# A minibinder for a CHRD domain-containing protein

The target is a CHRD domain-containing protein from Pedobacter.

Target sequence: MPVLALLFFSACKKEVYTSEIYIRKQWKVDLSAAKITPTIAGRTDHAVAVLYLMDNNELHYDVYFDQPLQNGDVPGAVKINLGAAGANGAVLIDLKNPAFDTNRESKGSLIIDAQTANALTNQSNYLVVVSQQQAAGLVRGQVNN

Starting binder: QRSRESRESASRMFRLFRDIIRGADPEIAEILLSLLNNGTMYLRVVEKDDDTVEFRLSVEKDGKRRKYVLTYNKKTGKKDLKEV

This is the structural model for those sequences.
Amino acid sequence: MPVLALLFFSACKKEVYTSEIYIRKQWKVDLSAAKITPTIAGRTDHAVAVLYLMDNNELHYDVYFDQPLQNGDVPGAVKINLGAAGANGAVLIDLKNPAFDTNRESKGSLIIDAQTANALTNQSNYLVVVSQQQAAGLVRGQVNN
Amino acid sequence: QRSRESRESASRMFRLFRDIIRGADPEIAEILLSLLNNGTMYLRVVEKDDDTVEFRLSVEKDGKRRKYVLTYNKKTGKKDLKEV
């Protein structure tokens, strides 16, 4: 009965600590064509945006269409703008054209300044994705109400 | 230079965590995203062995702190979420 061998194996195992990560705030945003202002006709597209704001003001984003875009449309620019639901406002964060892959997903990160991070967490703002066919916006959802 | 190297390592591990959540089965993904929504999170990444990574989460929300461990097996792709 090799009890000693079992104890040695247990004593030799140690956890390897690799990373500590602090997330100030995370959002899951449902994006729909129904929330575009003014109303667009004939579209029922939907997407999801997951945002993570880190303690160093790095903003990580993952934006994906959970179904194929209607009418063979092509997603383009992504912006976060100031504004309450139903209102349009100034650009807060411009992700420009963060290219969507073959899975209809765009992932990335950027450093934002303290004022922008404060606005993202404390002021009403929304995420909008434009498309080739809907240059003013295809899907929208509030990040912060 | 050390703080830059640490930030790069943390960023890499966070991207792994994000990708694992995105690729998780719908039940685990929904639980984690609902848990994290509008909350503050501390994430510790621990490489347990060659095949296993643990993501230890401390989530603070509405004055409550809850702790979870998400275990990821790199060999099989299996993901397991447990409250601790």

All structures and effects on binding described here are computed predictions, not measurements.

## Helix 2 and the start of strand 1

The first candidate, L36Q in the binder's helix 2, is predicted to destabilize the complex. Glutamine lies against target Q26 as leucine does, but binder N38 loses its backbone hydrogen bond to Q26, and binder R18 shifts away from target Y52. A nonpolar side chain may sit better here. The starting binder remains the template, the best design so far, on which each candidate is built and against which it is judged.

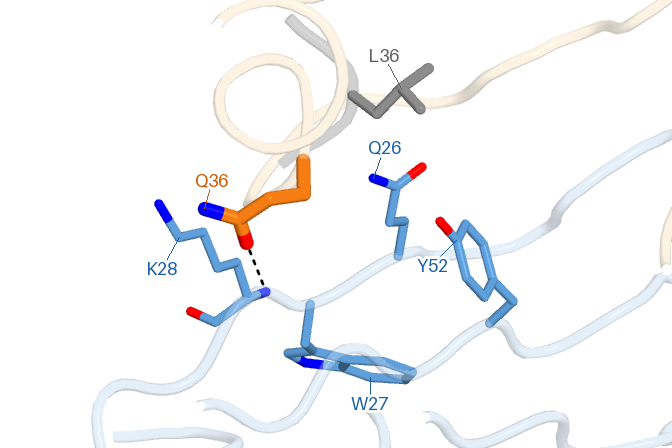
L36Q, with the old side chain in gray, the new one in orange, and target Q26, W27, K28 and Y52 in blue. The close-ups each come from a single predicted structure, whose polar contacts are dashed; the discussion ignores those that don't recur across predictions.

E30S+G39Q is also predicted to destabilize the complex. Serine gives up the salt bridge from binder E30 to target K28, while glutamine at 39, in strand 1, only grazes target R24, K25 and Q26. The lost charge pair is a plausible cause, though either replacement could be responsible. Neither is kept.

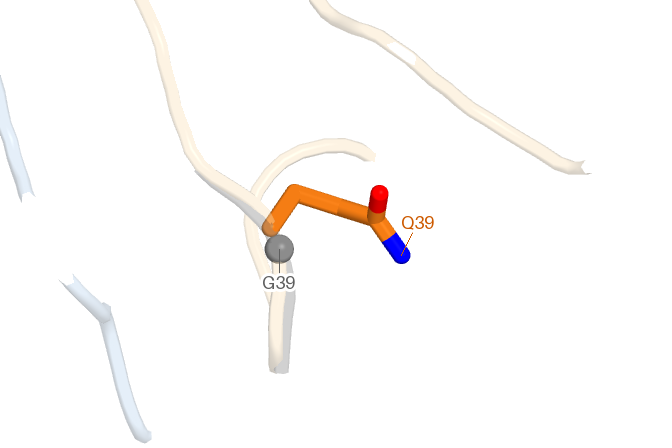
G39Q, with no target residue near enough to be drawn.

## Helix 1 and the paired strands

With S9H, in helix 1, the complex is predicted to become more stable. Histidine, like serine, only brushes target S19, so the local contacts do not explain the gain. Farther away, binder R22 settles against target E105, and binder R18 moves away from the like charge of target K107. H9 enters the template.

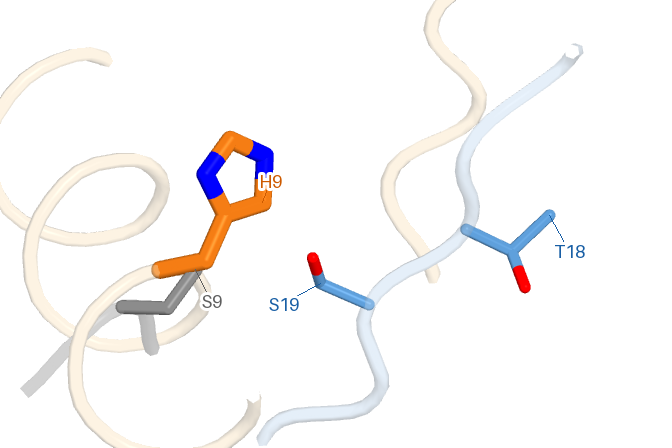
S9H beside target T18 and S19.

The next candidate, S34N+T40S, is predicted to stabilize the complex. In helix 2, asparagine comes just within reach of target K28, where serine has no lasting contact. On strand 1, S40 still lies against target Y22 and trades threonine's hydrogen bond to the backbone of target R24 for packing against that residue. These modest changes do not show which replacement helps, and both are carried forward.

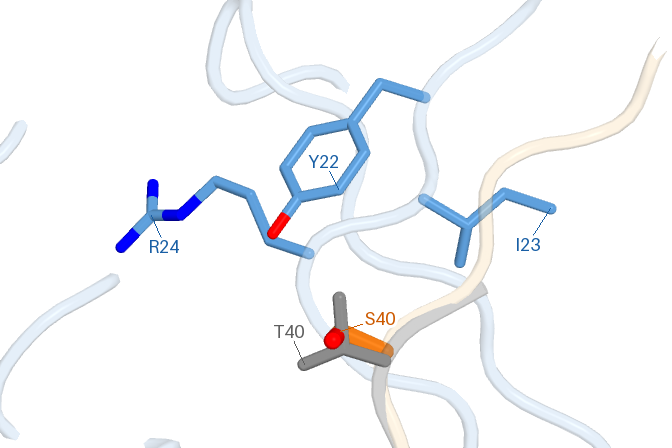
T40S with target Y22, I23 and R24.

A10S+D19N, both in helix 1, is predicted to leave stability essentially unchanged. Position 10 stays at the fringe of target S19 and I21, and asparagine forfeits the salt bridge from binder D19 to target K107. Meanwhile binder H9 gains packing on target Y17 and a hydrogen bond to S19. The salt bridge may be dispensable, or its loss may be offset. The template stays as it is.

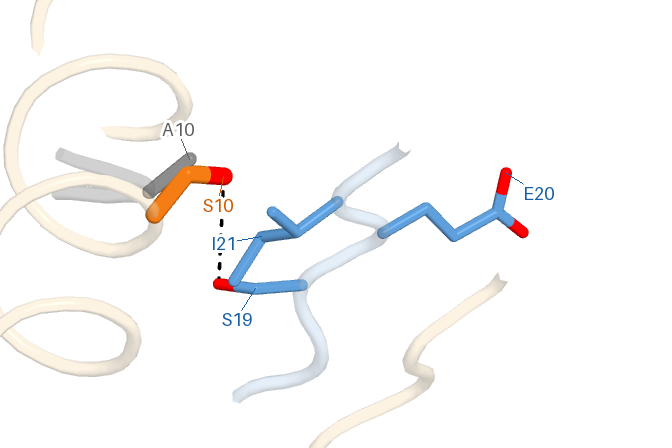
A10S near target S19, E20 and I21.

For L43I+V45A, the prediction is a more stable complex. These strand 1 residues keep their backbone hydrogen bonds to target I21 and S19, respectively, and isoleucine packs on I21 as leucine does. Binder H9 now engages target Y17 and S19, and the backbone of binder A10 bonds to S19. Isoleucine's branched side chain suits a strand, and the smaller alanine may let helix 1 approach, but their contributions cannot be separated. Both join the template.

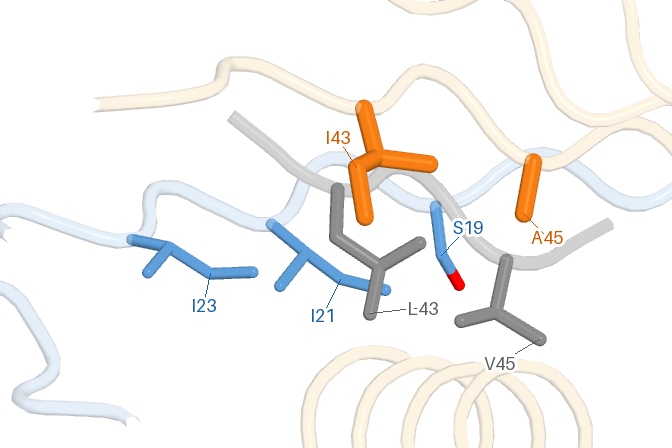
L43I and V45A facing target S19, I21 and I23.

## The patch around target I21 and Y52

F14L+G39Y is predicted to destabilize the complex severely. Binder F14, in helix 1, covers a largely hydrophobic patch formed by target I21, I23, Y52, M54 and H60, and leucine no longer reaches I23 or Y52. Tyrosine at 39 loses the backbone hydrogen bond that the template's glycine makes with target Q26, and binder N34 and N37 lose hydrogen bonds to target K28. Either site could account for the penalty, and the pair is discarded.

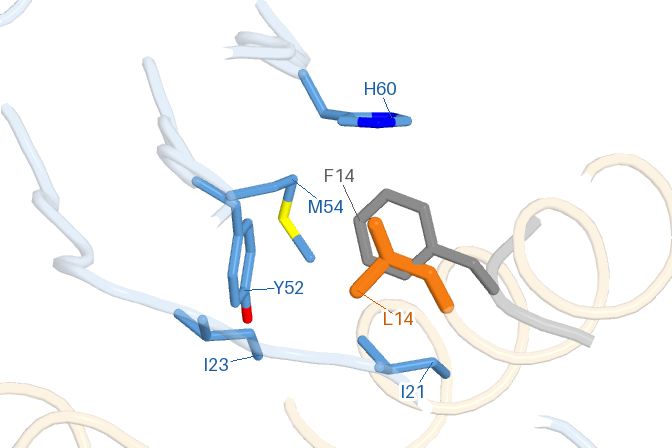
F14L against target I21, I23, Y52, M54 and H60.

F14D alone is predicted to cause a large loss of stability. Aspartate gives up the packing across that patch and merely skims target S19 and I21, while binder H9 and A10 lose their hydrogen bonds to S19. A short, charged side chain is a poor match for a nonpolar surface. This candidate isolates position 14 and suggests that the broad aromatic ring is an anchor, so the template retains it.

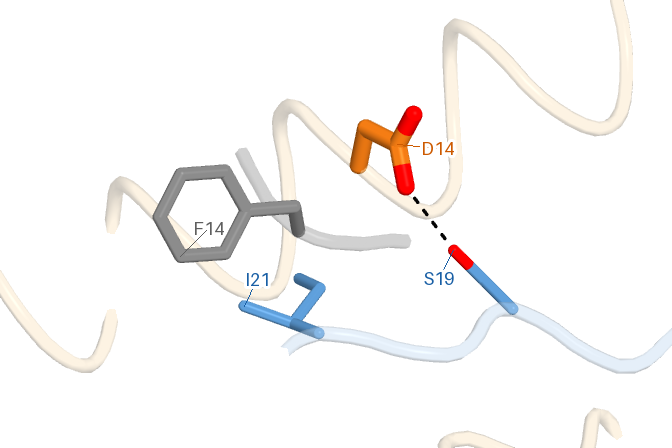
F14D near target S19 and I21, with the old binder superposed on the new pose.

## Strand 1 and its neighbors

N38G makes no appreciable difference to predicted stability. Glycine loses asparagine's packing on target K25 and hydrogen bond to target W27, but preserves the backbone bond to Q26, and binder N37 adds one of its own to Q26. The main chain appears to matter more than the side chain at this end of the strand. The template keeps N38.

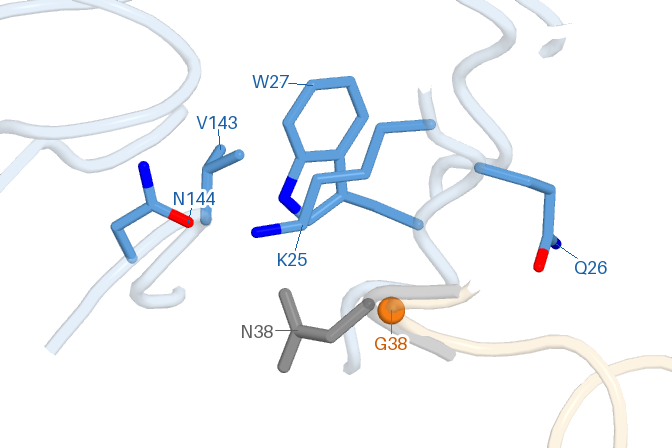
N38G with target K25, Q26, W27, V143 and N144.

R2A+M41R is predicted to be strongly destabilizing. Binder position 2 has no persistent target contact in either form. At 41, arginine keeps the backbone pairing with target I23 but abandons methionine's packing on it, reaching instead to target Y22 and the backbone of R24. Binder N34 and N37 also lose hydrogen bonds to target K28. Replacing a hydrophobic contact with a charge is the likelier cause, although M41R is not tested alone. Neither replacement is adopted.

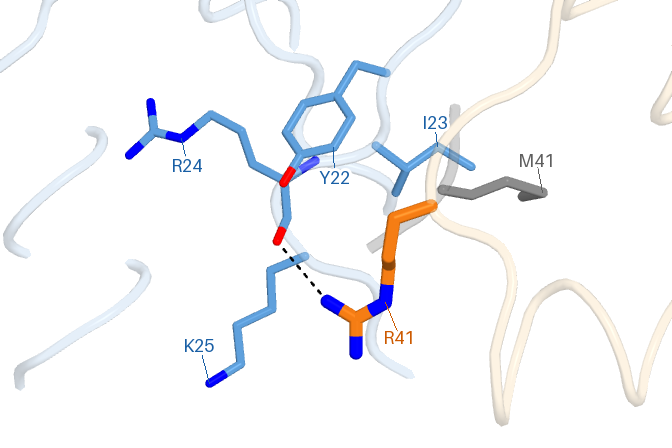
M41R among target Y22, I23, R24 and K25.

A29R+Y42V is predicted to stabilize the complex. Alanine at 29, in helix 2, makes no regular contact, whereas arginine packs against and hydrogen-bonds to target Y64 and forms a salt bridge with target D66. On strand 1, valine gives up tyrosine's packing and hydrogen bond with target E20 and rests on target Y22. Arginine's reach and charge offer an attractive explanation, but the strand-favoring valine may contribute too. This candidate becomes the template.

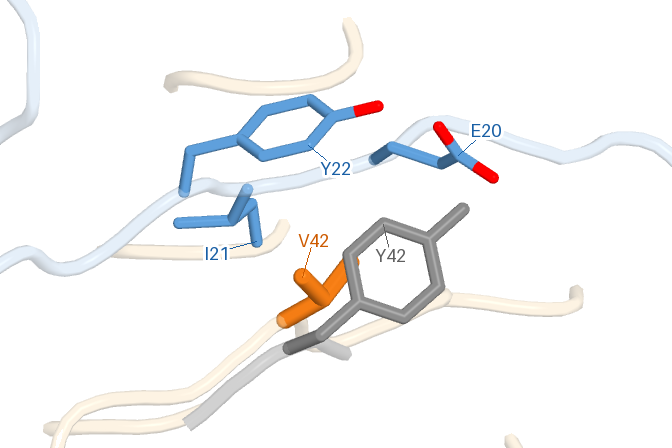
Y42V alongside target E20, I21 and Y22.

A sharp drop in stability is predicted for R29I+A45R. Isoleucine at 29 loses the contacts with target Y64 and D66. Arginine at 45 maintains the backbone pairing with target S19 and extends it to T18, but binder H9 stops packing on S19. The penalty could reflect the missing arginine in helix 2, crowding at 45, or both. The template is unchanged.

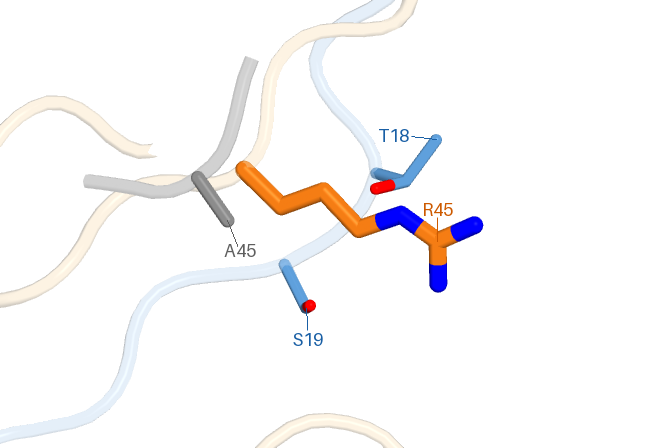
A45R next to target T18 and S19.

## The flanking helices and the strand edge

R22I+G39F is predicted to destabilize the complex greatly. In the template, binder R22 in helix 1 packs on target Y64 and forms a salt bridge with target E105, while binder G39 pairs with the backbone of target Q26. The candidate yields no reliable bound arrangement, so its contacts cannot be read. Isoleucine cannot supply the charge pair, and phenylalanine may fit poorly in glycine's place. Both are set aside.

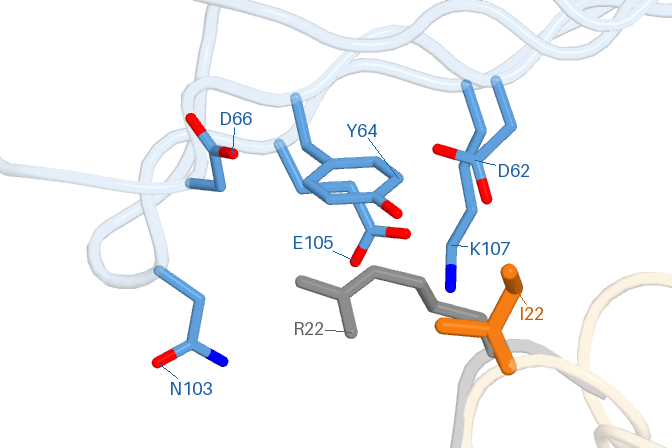
R22I with target D62, Y64, D66, N103, E105 and K107.

Predicted stability holds about level with L36A+R44K. Alanine still contacts target Q26, and lysine lies against target E20 as arginine does, preserving a positive charge beside the acid. Taken with L36Q, this suggests that nonpolar character matters more than size at binder position 36. The template keeps L36 and R44.

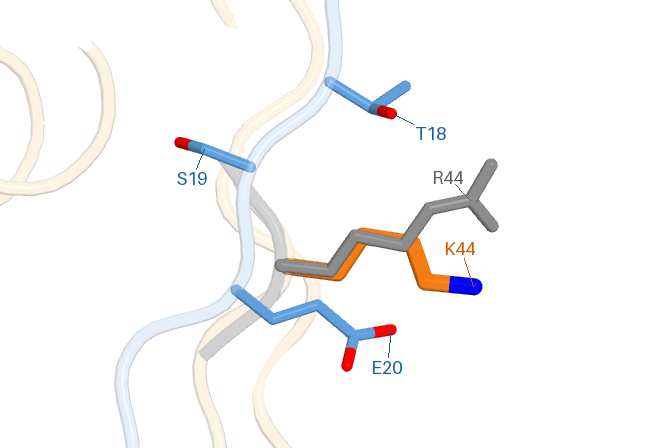
R44K beside target T18, S19 and E20.

F17L+A45L is predicted to destabilize the complex substantially. Binder F17, in helix 1, only grazes target Y52, and leucine loses even that. At 45, leucine loses the backbone hydrogen bond to target S19, while binder H9 and R18 stop packing on target S19 and Y52, respectively. Crowding at 45 would agree with the A45R candidate, but F17 might also support the binder's own fold. Neither replacement is retained.

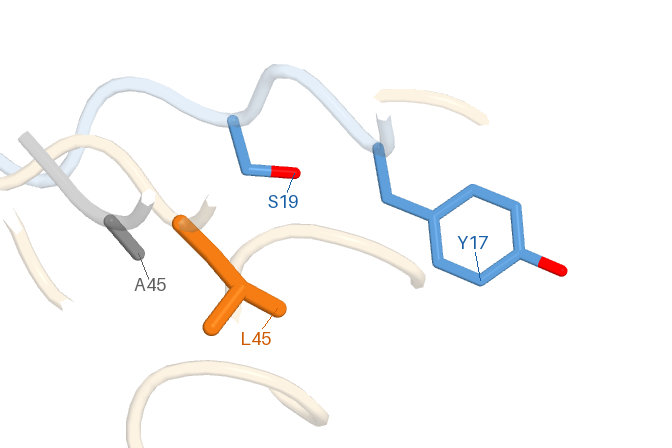
A45L near target Y17 and S19.

With N38L+I43E, the complex is predicted to be far less stable. No trustworthy model of the bound state emerges. In the template, binder N38 contacts target K25 and Q26, and binder I43 packs on target I21 and I23. Since position 38 tolerates glycine, a charge facing those isoleucines is the stronger suspect, though leucine at 38 is not cleared. The template stands.

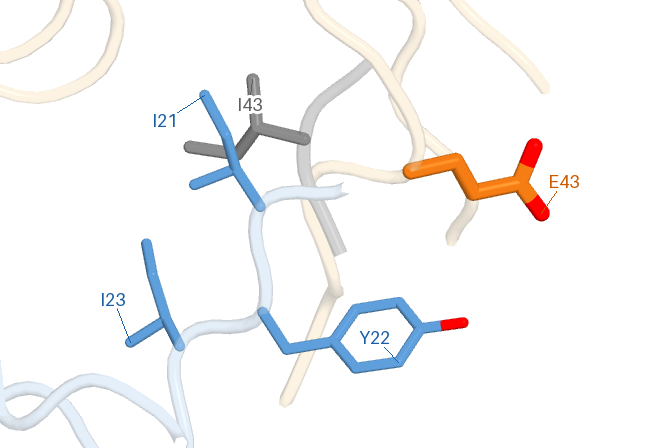
I43E opposite target I21, Y22 and I23.

S6E+E30D is predicted to be roughly neutral for stability. Binder position 6 remains marginal to target S19. Aspartate at 30 preserves both the salt bridge to target K28 and the proximity to the like-charged target D30, so either acid seems to serve. These replacements are not carried forward.

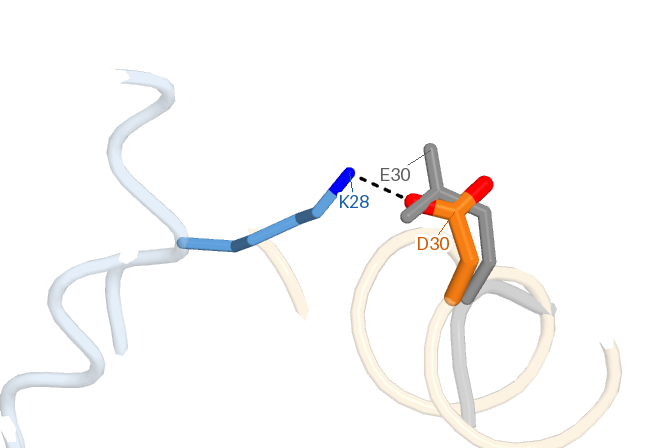
E30D with target K28.

## The interface as a whole

The best design is the template established by A29R+Y42V, carrying S9H+A29R+S34N+T40S+Y42V+L43I+V45A. It is predicted to form a much more stable complex than the starting binder, and its interface is modelled with confidence.

Final binder: QRSRESREHASRMFRLFRDIIRGADPEIREILLNLLNNGSMVIRAVEKDDDTVEFRLSVEKDGKRRKYVLTYNKKTGKKDLKEV

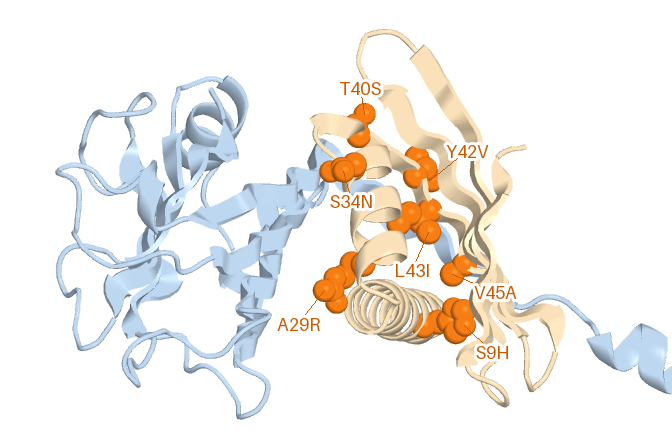
The whole final complex, with the target in pale blue, the binder in pale orange, and side chains that differ from the start as orange spheres.

The predictions favor a binder strand that pairs its backbone with the target from Y17 to Q26, next to a hydrophobic center. There, binder F14 provides an aromatic ring for target I21, I23, Y52, M54 and H60, while binder M41 and I43 add nonpolar packing on I21 and I23. Small residues are favored along the strand, with glycine at 39 and alanine at 45.

Around this center, the preferred binder has histidine at 9 near target Y17 and S19, arginines at 22 and 29 reaching target Y64 and the acids E105 and D66, an acid at 30 for target K28, and a nonpolar residue at 36. The side chains of binder D19 and N38 appear more negotiable.

The predictions argue against charge at binder positions 14, 41 and 43, bulk at 39 and 45, glutamine at 36, and removal of the charges at 22, 29 and 30. Only the warnings about aspartate at 14 and glutamine at 36 rest on single replacements; the others are inferred from pairs.